User: The target is the bacterial ribonuclease P protein component.

Target sequence: MMNLNQEESDFSFPSRRHRIRKHRDFQAFFKSEGALSTGVVNTSFGWIRFRKNDLGYLRIAVSVSKKVSKKSTVRNRLKRVCSELLRLKKNDLKGYDIWVFIKFHTENVREELESAISKIYSM

Starting binder: GLEEFIKELREIGVSEEYIEVLAELYKQYPNEIQIEYASDLAELLAPPDEDDEDEYEDFSKMSPDEVKEYMISILKNQ

Co-folded model of the target and the binder:
């Protein structure tokens, strides 16, 4: 059985270009250009915002609220888990910017994130 | 209410300069649902811990005008 924590060693996914980094790019999730340019999926752990980009590849950001844990080691592990799950779907999500915000403790983050991803790229 | 909103922002570490901007926006946009989303994102305005592994620009380094623009875009599109 694969160890999920060790799959993040896949170095074929260049992390820098696949990260949403600039405040302007975060603001773009909220600038209305039409209902189809952005969206949100609410989950039991928080929310996932998505928008199409013109880059042809996936960019991601993961934020974890201190309400989930005051321990940075716990929050960083969640950031890594979510980042890896999104990286595994990079071909399905090409051309999207995806922002995951975790604000509640839950054991179902993986399954809910996978479900939300399917809704985003559905044909 | 407004006093509870301000208290929560202080508890999570948002600067008084940012709190002044956010309190003014609260008065202009009193919809509780919109403020709840703004509260989620306002947490990013508190400085991160030194060992946080966020790979994006530190939101707490924005100018007060940038914070205002950021929050208005959220409040108007909720």
């Amino acid at each position: 059985m694969m160890n999920l924590n060790q799959e993040e060693s896949d170095f074929s996914f260049p992390s820098r270009r696949h990260r949403i980094r600039k405040h302007r790019d975060f603001q773009a999730f909220f600038k209305s250009e039409g209902a189809l340019s952005t969206g949100v999926v609410n989950t039991s752990f928080g929310w996932i915002r998505f928008r199409k980009n013109d880059l042809g590849y996936l960019r991601i950001a993961v934020s974890v609220s201190k309400k989930v844990s005051k321990k940075s080691t716990v929050r960083n592990r969640l950031k890594r888990v979510c980042s890896e799950l999104l990286r595994l779907k990079k071909n399905d999500l090409k051309g999207y910017d995806i922002w995951v915000f975790i604000k509640f403790h839950t054991e179902n983050v993986r399954e809910e994130l996978e479900s939300a991803i399917s809704k985003i790229y559905s044909m | 209410g407004l006093e509870e909103f301000i208290k929560e922002l202080r508890e999570i570490g948002v600067s008084e300069e940012y709190i002044e901007v956010l309190a003014e926006l609260y008065k202009q946009y009193p919809n509780e649902i919109q403020i709840e989303y703004a509260s989620d994102l306002a947490e990013l305005l508190a400085p991160p811990d030194e060992d946080d592994e966020d790979e994006y620009e530190d939101f707490s380094k924005m100018s007060p005008d940038e914070v205002k623009e950021y929050m208005i875009s959220i409040l108007k599109n909720q």

Every structure and binding outcome here is computed, not measured.

What does E8A/L41F/D49R do to the binder?

Model: Binder E8 pairs with target K67, L41 rests on target F30, W47 and W99, and D49 pairs with target K66 and R75. These swaps are predicted to weaken binding greatly, so the start remains the parent, the best design so far. No reliable pose emerges, but R49 may repel its basic neighbours.

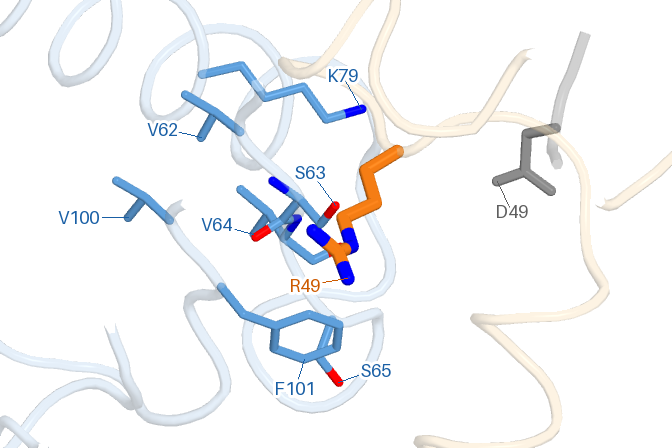
D49R laid onto the parent's pose, with the old side chain gray, the new one orange and target residues, including S63, S65 and K79, blue. The close-ups each come from a single predicted structure, whose polar contacts are dashed; the description keeps to bonds found in a majority of the models.

User: What about L44F/E53F/E55R?

Model: Binder L44 lies against target W99 and F101, while E53 and E55 form salt bridges to target R80 and R19. Binding is predicted to weaken sharply. The pose is uncertain, though losing two acids beside arginines is a plausible cause.

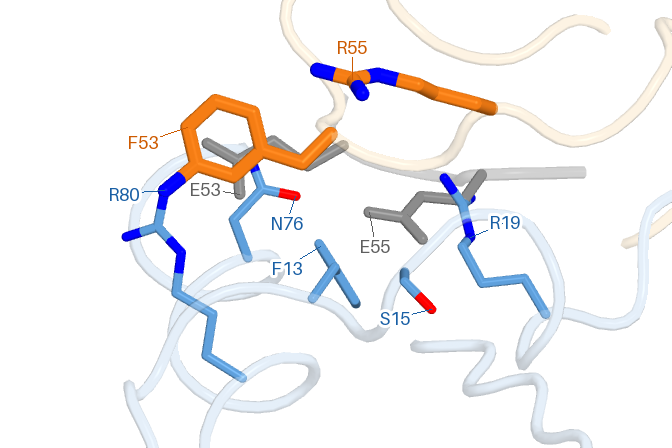
E53F and E55R with target R19, N76 and R80.

User: And L41W/Y56L?

Model: Binder L41 meets the target's aromatic patch, and Y56 nestles against target R21, F26 and A61 while hydrogen-bonding to S63. The pair is predicted to weaken binding severely, leaving no dependable pose. Leucine cannot supply tyrosine's hydroxyl, and tryptophan may crowd the patch.

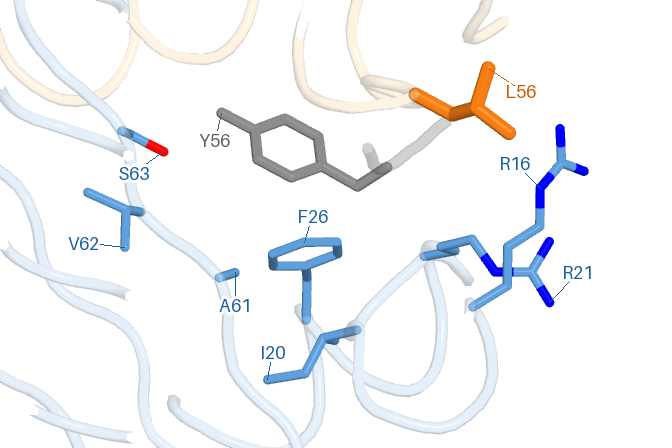
Y56L with target R21, F26, A61 and S63.

User: How does E53T/D54E/E66Y fare?

Model: Binder E53 and D54 pair with target R80 and K79, and E66 grazes target Q27. Predicted binding weakens greatly. The new contacts are unresolved, but threonine lacks the charge to pair with R80.

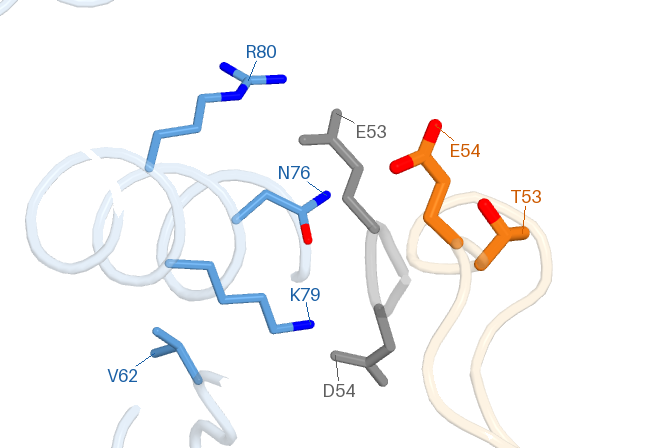
E53T and D54E on the parent's pose, near target N76, K79 and R80.

User: What happens with E8R/E53P/S73N?

Model: The binder's two acids pair with target K67 and R80, and S73 brushes target Q27 and F30. This design is predicted to weaken binding markedly. Its placement is unclear; both salt bridges are presumably lost, and proline may distort the loop.

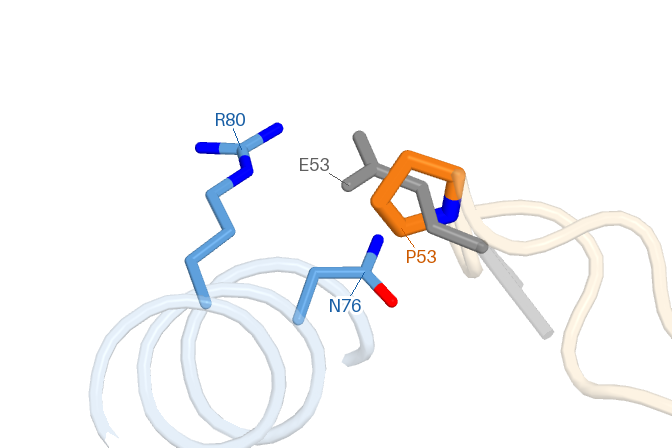
E53P on the parent's pose, beside target N76 and R80.

User: And E53F/F59Y/E66I?

Model: Binder E53 contacts target N76 and R80, F59 leans on target H23 and F26, and E66 skims target Q27. Binding is expected to weaken substantially. With no trustworthy pose, the missing acid at 53 is only a suspect.

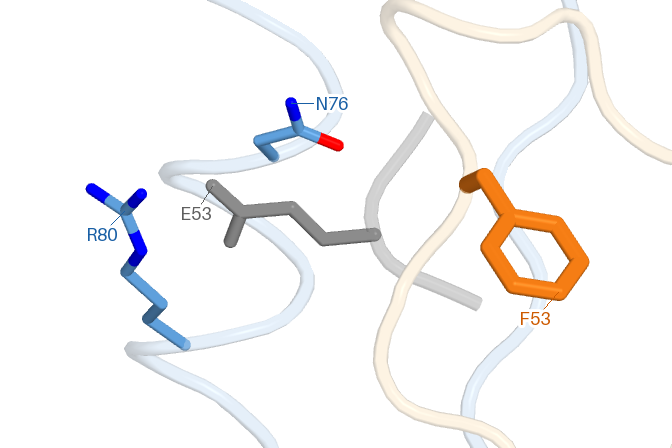
E53F on the parent's pose, with target N76 and R80.

User: What does E8D/E53S do?

Model: These binder glutamates reach target K67 and R80. Swapping them is predicted to weaken binding greatly, and the pose is unsettled. Position 8 keeps its charge, which points toward 53, although aspartate's shorter reach could also matter.

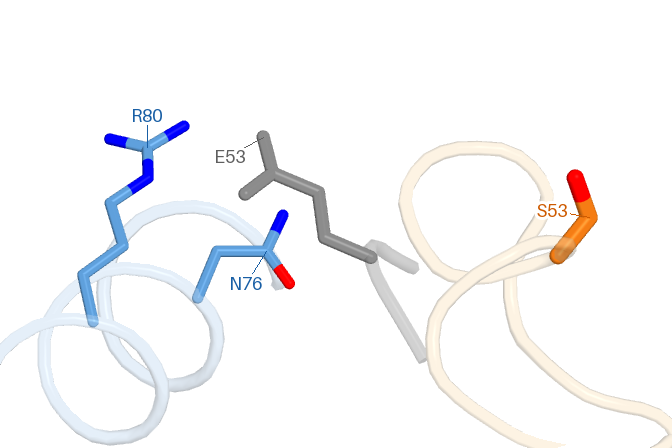
E53S on the parent's pose, near target N76 and R80.

User: How about E53Q/E57L?

Model: Binder E53 pairs with target R80, while E57 pairs with target K22 and hydrogen-bonds to R21 and H23. Modelled binding weakens sharply. No clear pose results, but glutamine roughly preserves glutamate's shape, so lost charge at either site may be responsible.

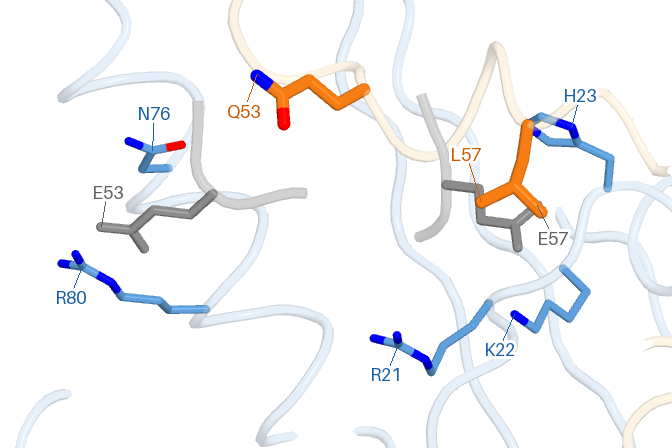
E57L and E53Q on the parent's pose, with target R21, K22, H23 and R80.

User: And D52E?

Model: Binder D52 forms salt bridges with target R75 and K79. This swap is predicted to strengthen binding, and the design becomes the parent. E52 keeps the same partners, so the contacts don't explain the gain; its extra methylene may allow a more relaxed reach.

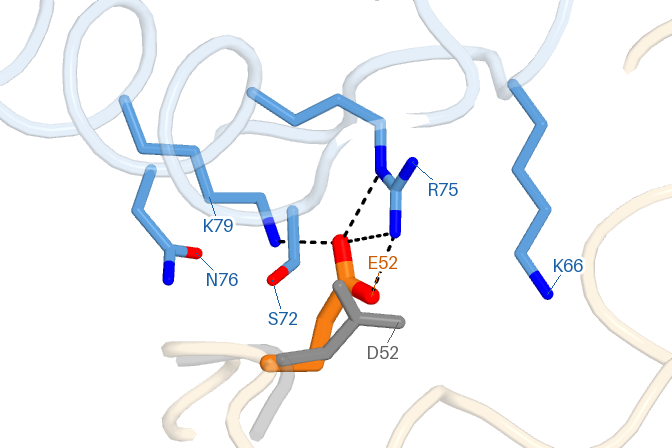
D52E with target R75, N76 and K79.

User: What comes of E53L/E55K/Q78M?

Model: Binder E53 and E55 pair with target R80 and R19, and Q78 grazes target F30 and R49. Against the new parent, binding is predicted to weaken greatly. The pose is unreliable, but leucine and lysine probably make poor partners for those arginines.

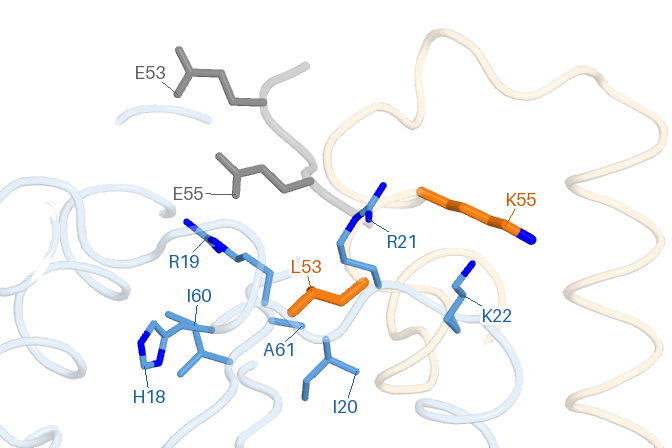
E55K and E53L on the parent's pose, with target R19, I20 and R21.

User: And E43R/E57K/S73D?

Model: Binder E43 hydrogen-bonds to target S65 and the K66 backbone, E57 pairs with target K22, and S73 brushes target Q27 and F30. Together the swaps are predicted to weaken binding severely. The contacts are unresolved, though two charge reversals facing a basic surface suggest repulsion.

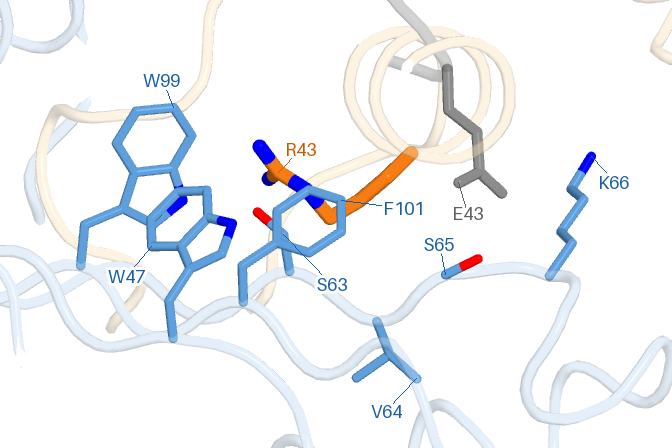
E43R on the parent's pose, near target S65, K66 and F101.

User: What about Y37K/E66Y?

Model: Binder Y37 hydrogen-bonds to target N42 and rests on W47, while E66 hardly reaches target Q27. This design is predicted to weaken binding. K37 finds no steady partner, Y66 only grazes target H23, and binder L41 loses target W47, W99 and F101. Lysine may suit this aromatic patch poorly.

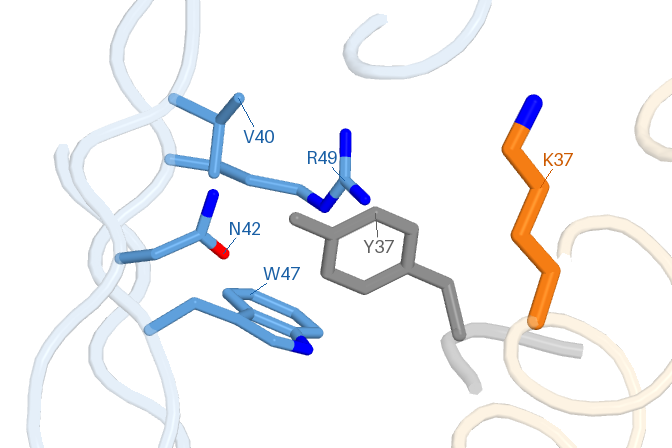
Y37K with target N42, W47 and R49.

User: How does D51G fare?

Model: Binder D51 hydrogen-bonds to target S72 and, through its backbone, to target N76. This swap alone is predicted to weaken binding greatly, with no dependable pose. Glycine removes the acidic side chain and probably loosens the loop.

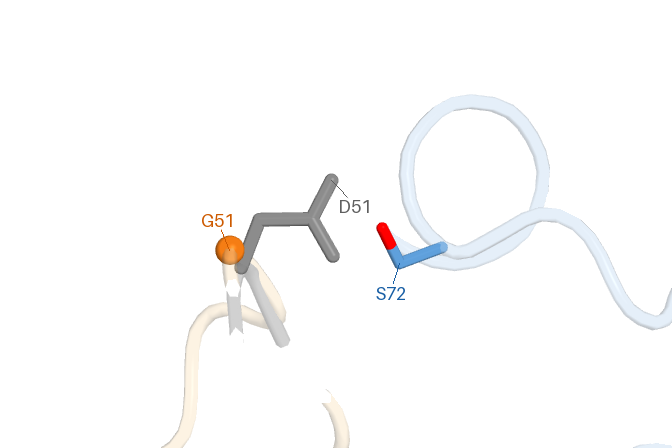
D51G beside target S72.

User: And F59Y/N77D?

Model: Binder F59 sits against target H23 and F26, while N77 touches target F30 and bonds to its backbone. Predicted binding weakens sharply, and the placement is uncertain. An added hydroxyl or charge may be costly beside these rings.

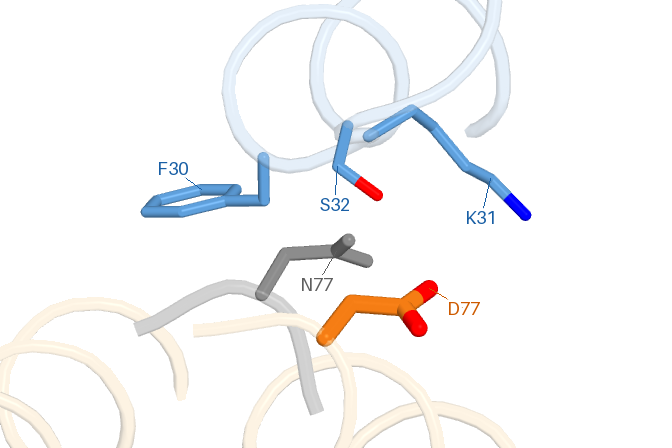
N77D with target F30, K31 and S32.

User: What does E43Q/Y70F/S73G do?

Model: Binder E43 bonds to target S65 and K66, Y70 lies on target F26 and Q27, and S73 skims target Q27 and F30. The combination is predicted to strengthen binding and becomes the parent. Q43 keeps S65, loses the K66 bond and adds target F101. F70 adds target H23 and a backbone hydrogen bond to Q27, which G73 still grazes. Binder Y37 also shifts from target W47 to F30 and R49. Better packing may explain the gain, but no single swap can be credited.

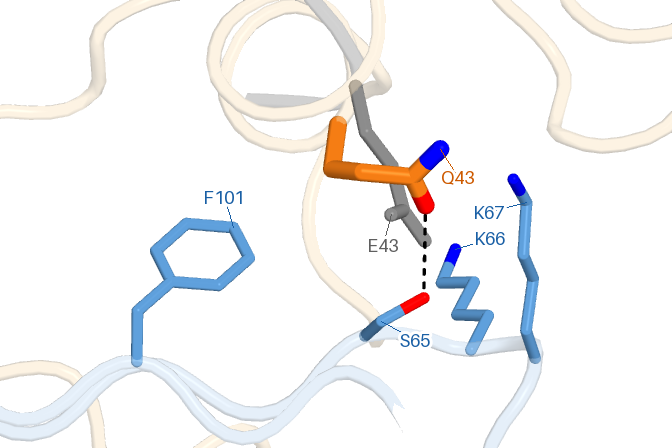
E43Q with target S65, K66 and F101.

User: How about E17K/E55V?

Model: Binder E17 has no steady target partner, whereas E55 pairs with target R19 and bonds through its backbone to R21. Binding is predicted to weaken greatly. K17 stays unengaged and V55 merely brushes R21, making the lost E55 contacts the likelier cause.

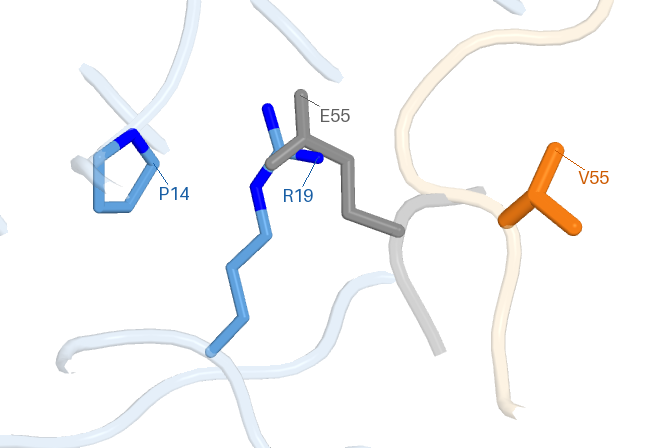
E55V with target P14 and R19.

User: And E52D/E53Q/Y56V?

Model: Binder E52 pairs with target R75 and K79, E53 pairs with target R80, and Y56 contacts target R21, F26, A61 and S63. These swaps are predicted to weaken binding substantially. D52 only grazes target N76, Q53 has no steady partner, and V56 keeps just F26. The loop seems to lose both its charge pairing and its aromatic anchor.

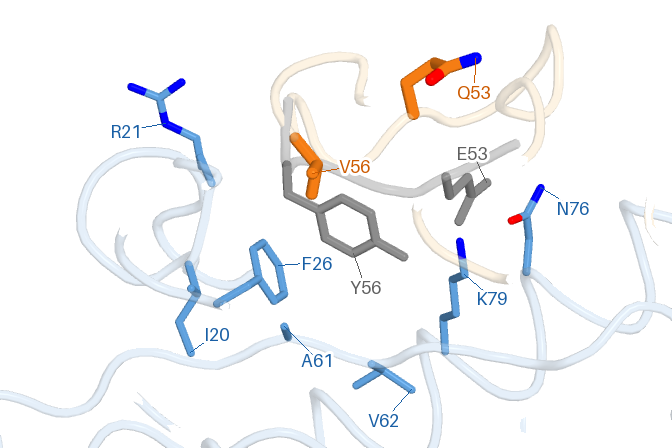
Y56V and E53Q with target R21, F26, A61 and N76.

User: What happens with Y37L/D54N?

Model: Binder Y37 touches target F30 and hydrogen-bonds to R49, and D54 pairs with target K79. Predicted binding strengthens, so both swaps join the parent. L37 keeps only F30, N54 has no steady contact, and binder E53 gains a backbone hydrogen bond to K79. That bond may compensate, but the contacts don't readily explain the improvement.

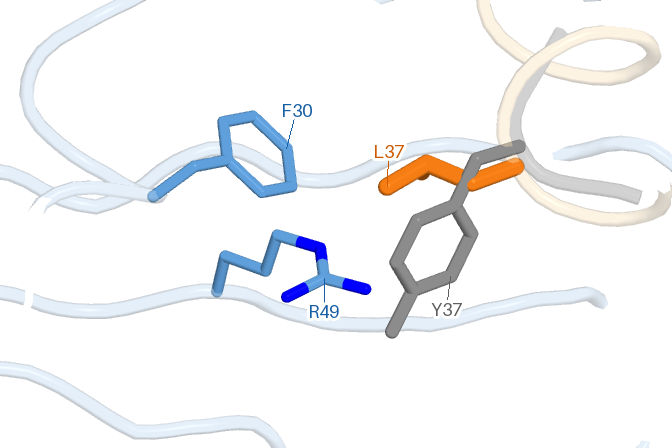
Y37L with target F30 and R49.

User: And E36R/L44M?

Model: Binder E36 pairs with target K103, and L44 rests on target W99 and F101. The pair is predicted to weaken binding, so the parent stays. R36 loses the salt bridge, M44 trades F101 for target F26, and binder Q43 moves its hydrogen bond from target S65 to the K66 backbone. Either swap could be responsible.

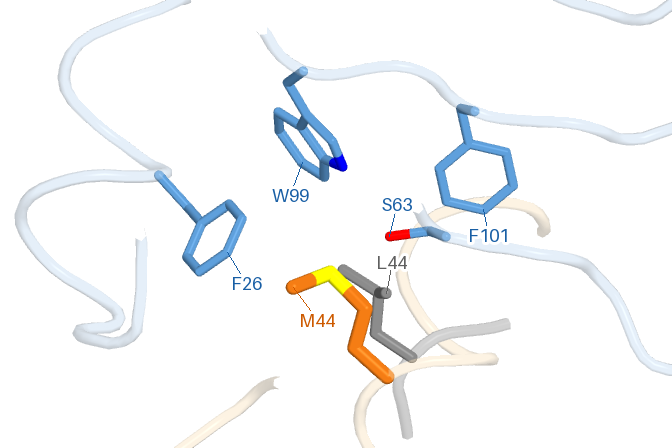
L44M with target F26, W99 and F101.

User: Which design is best overall?

Model: The one carrying Y37L/E43Q/D52E/D54N/Y70F/S73G, which together are predicted to strengthen binding greatly over the start.

Its sequence: GLEEFIKELREIGVSEEYIEVLAELYKQYPNEIQIELASDLAQLLAPPDEDEENEYEDFSKMSPDEVKEFMIGILKNQ

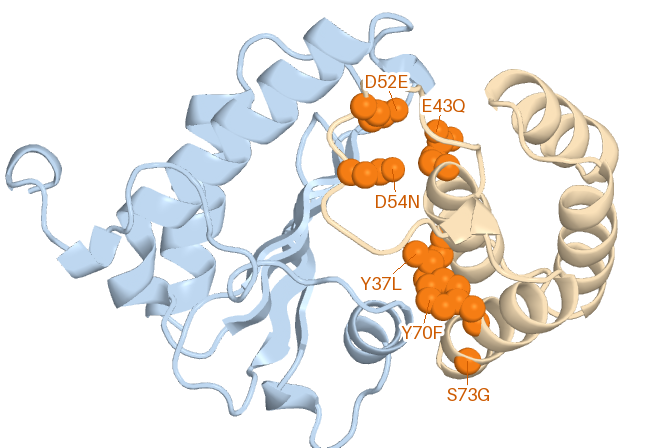
The final complex, with the target pale blue, the binder pale orange and side chains that differ from the start as orange spheres.

User: What does this target want from a binder?

Model: The predictions favor an acidic binder loop along the target's basic surface: D49 by K66 and R75, D51 by S72, E52 by R75 and K79, E53 by R80, E55 by R19, and E57 along R21 to H23. Only the preferences at 51 and 52 rest on single swaps, and the acids at 43 and 54 appear dispensable.

They also favor binder rings Y56, F59 and F70 around target F26, leucines at 37, 41 and 44 against target F30, W99 and F101, a hydrogen-bonding glutamine at 43, and acids at 36 and 40 beside target K103. They disfavor designs that put lysine or arginine at the interface, remove the charge at 53 or 55, shrink Y56, add a hydroxyl to F59, or place glycine at 51.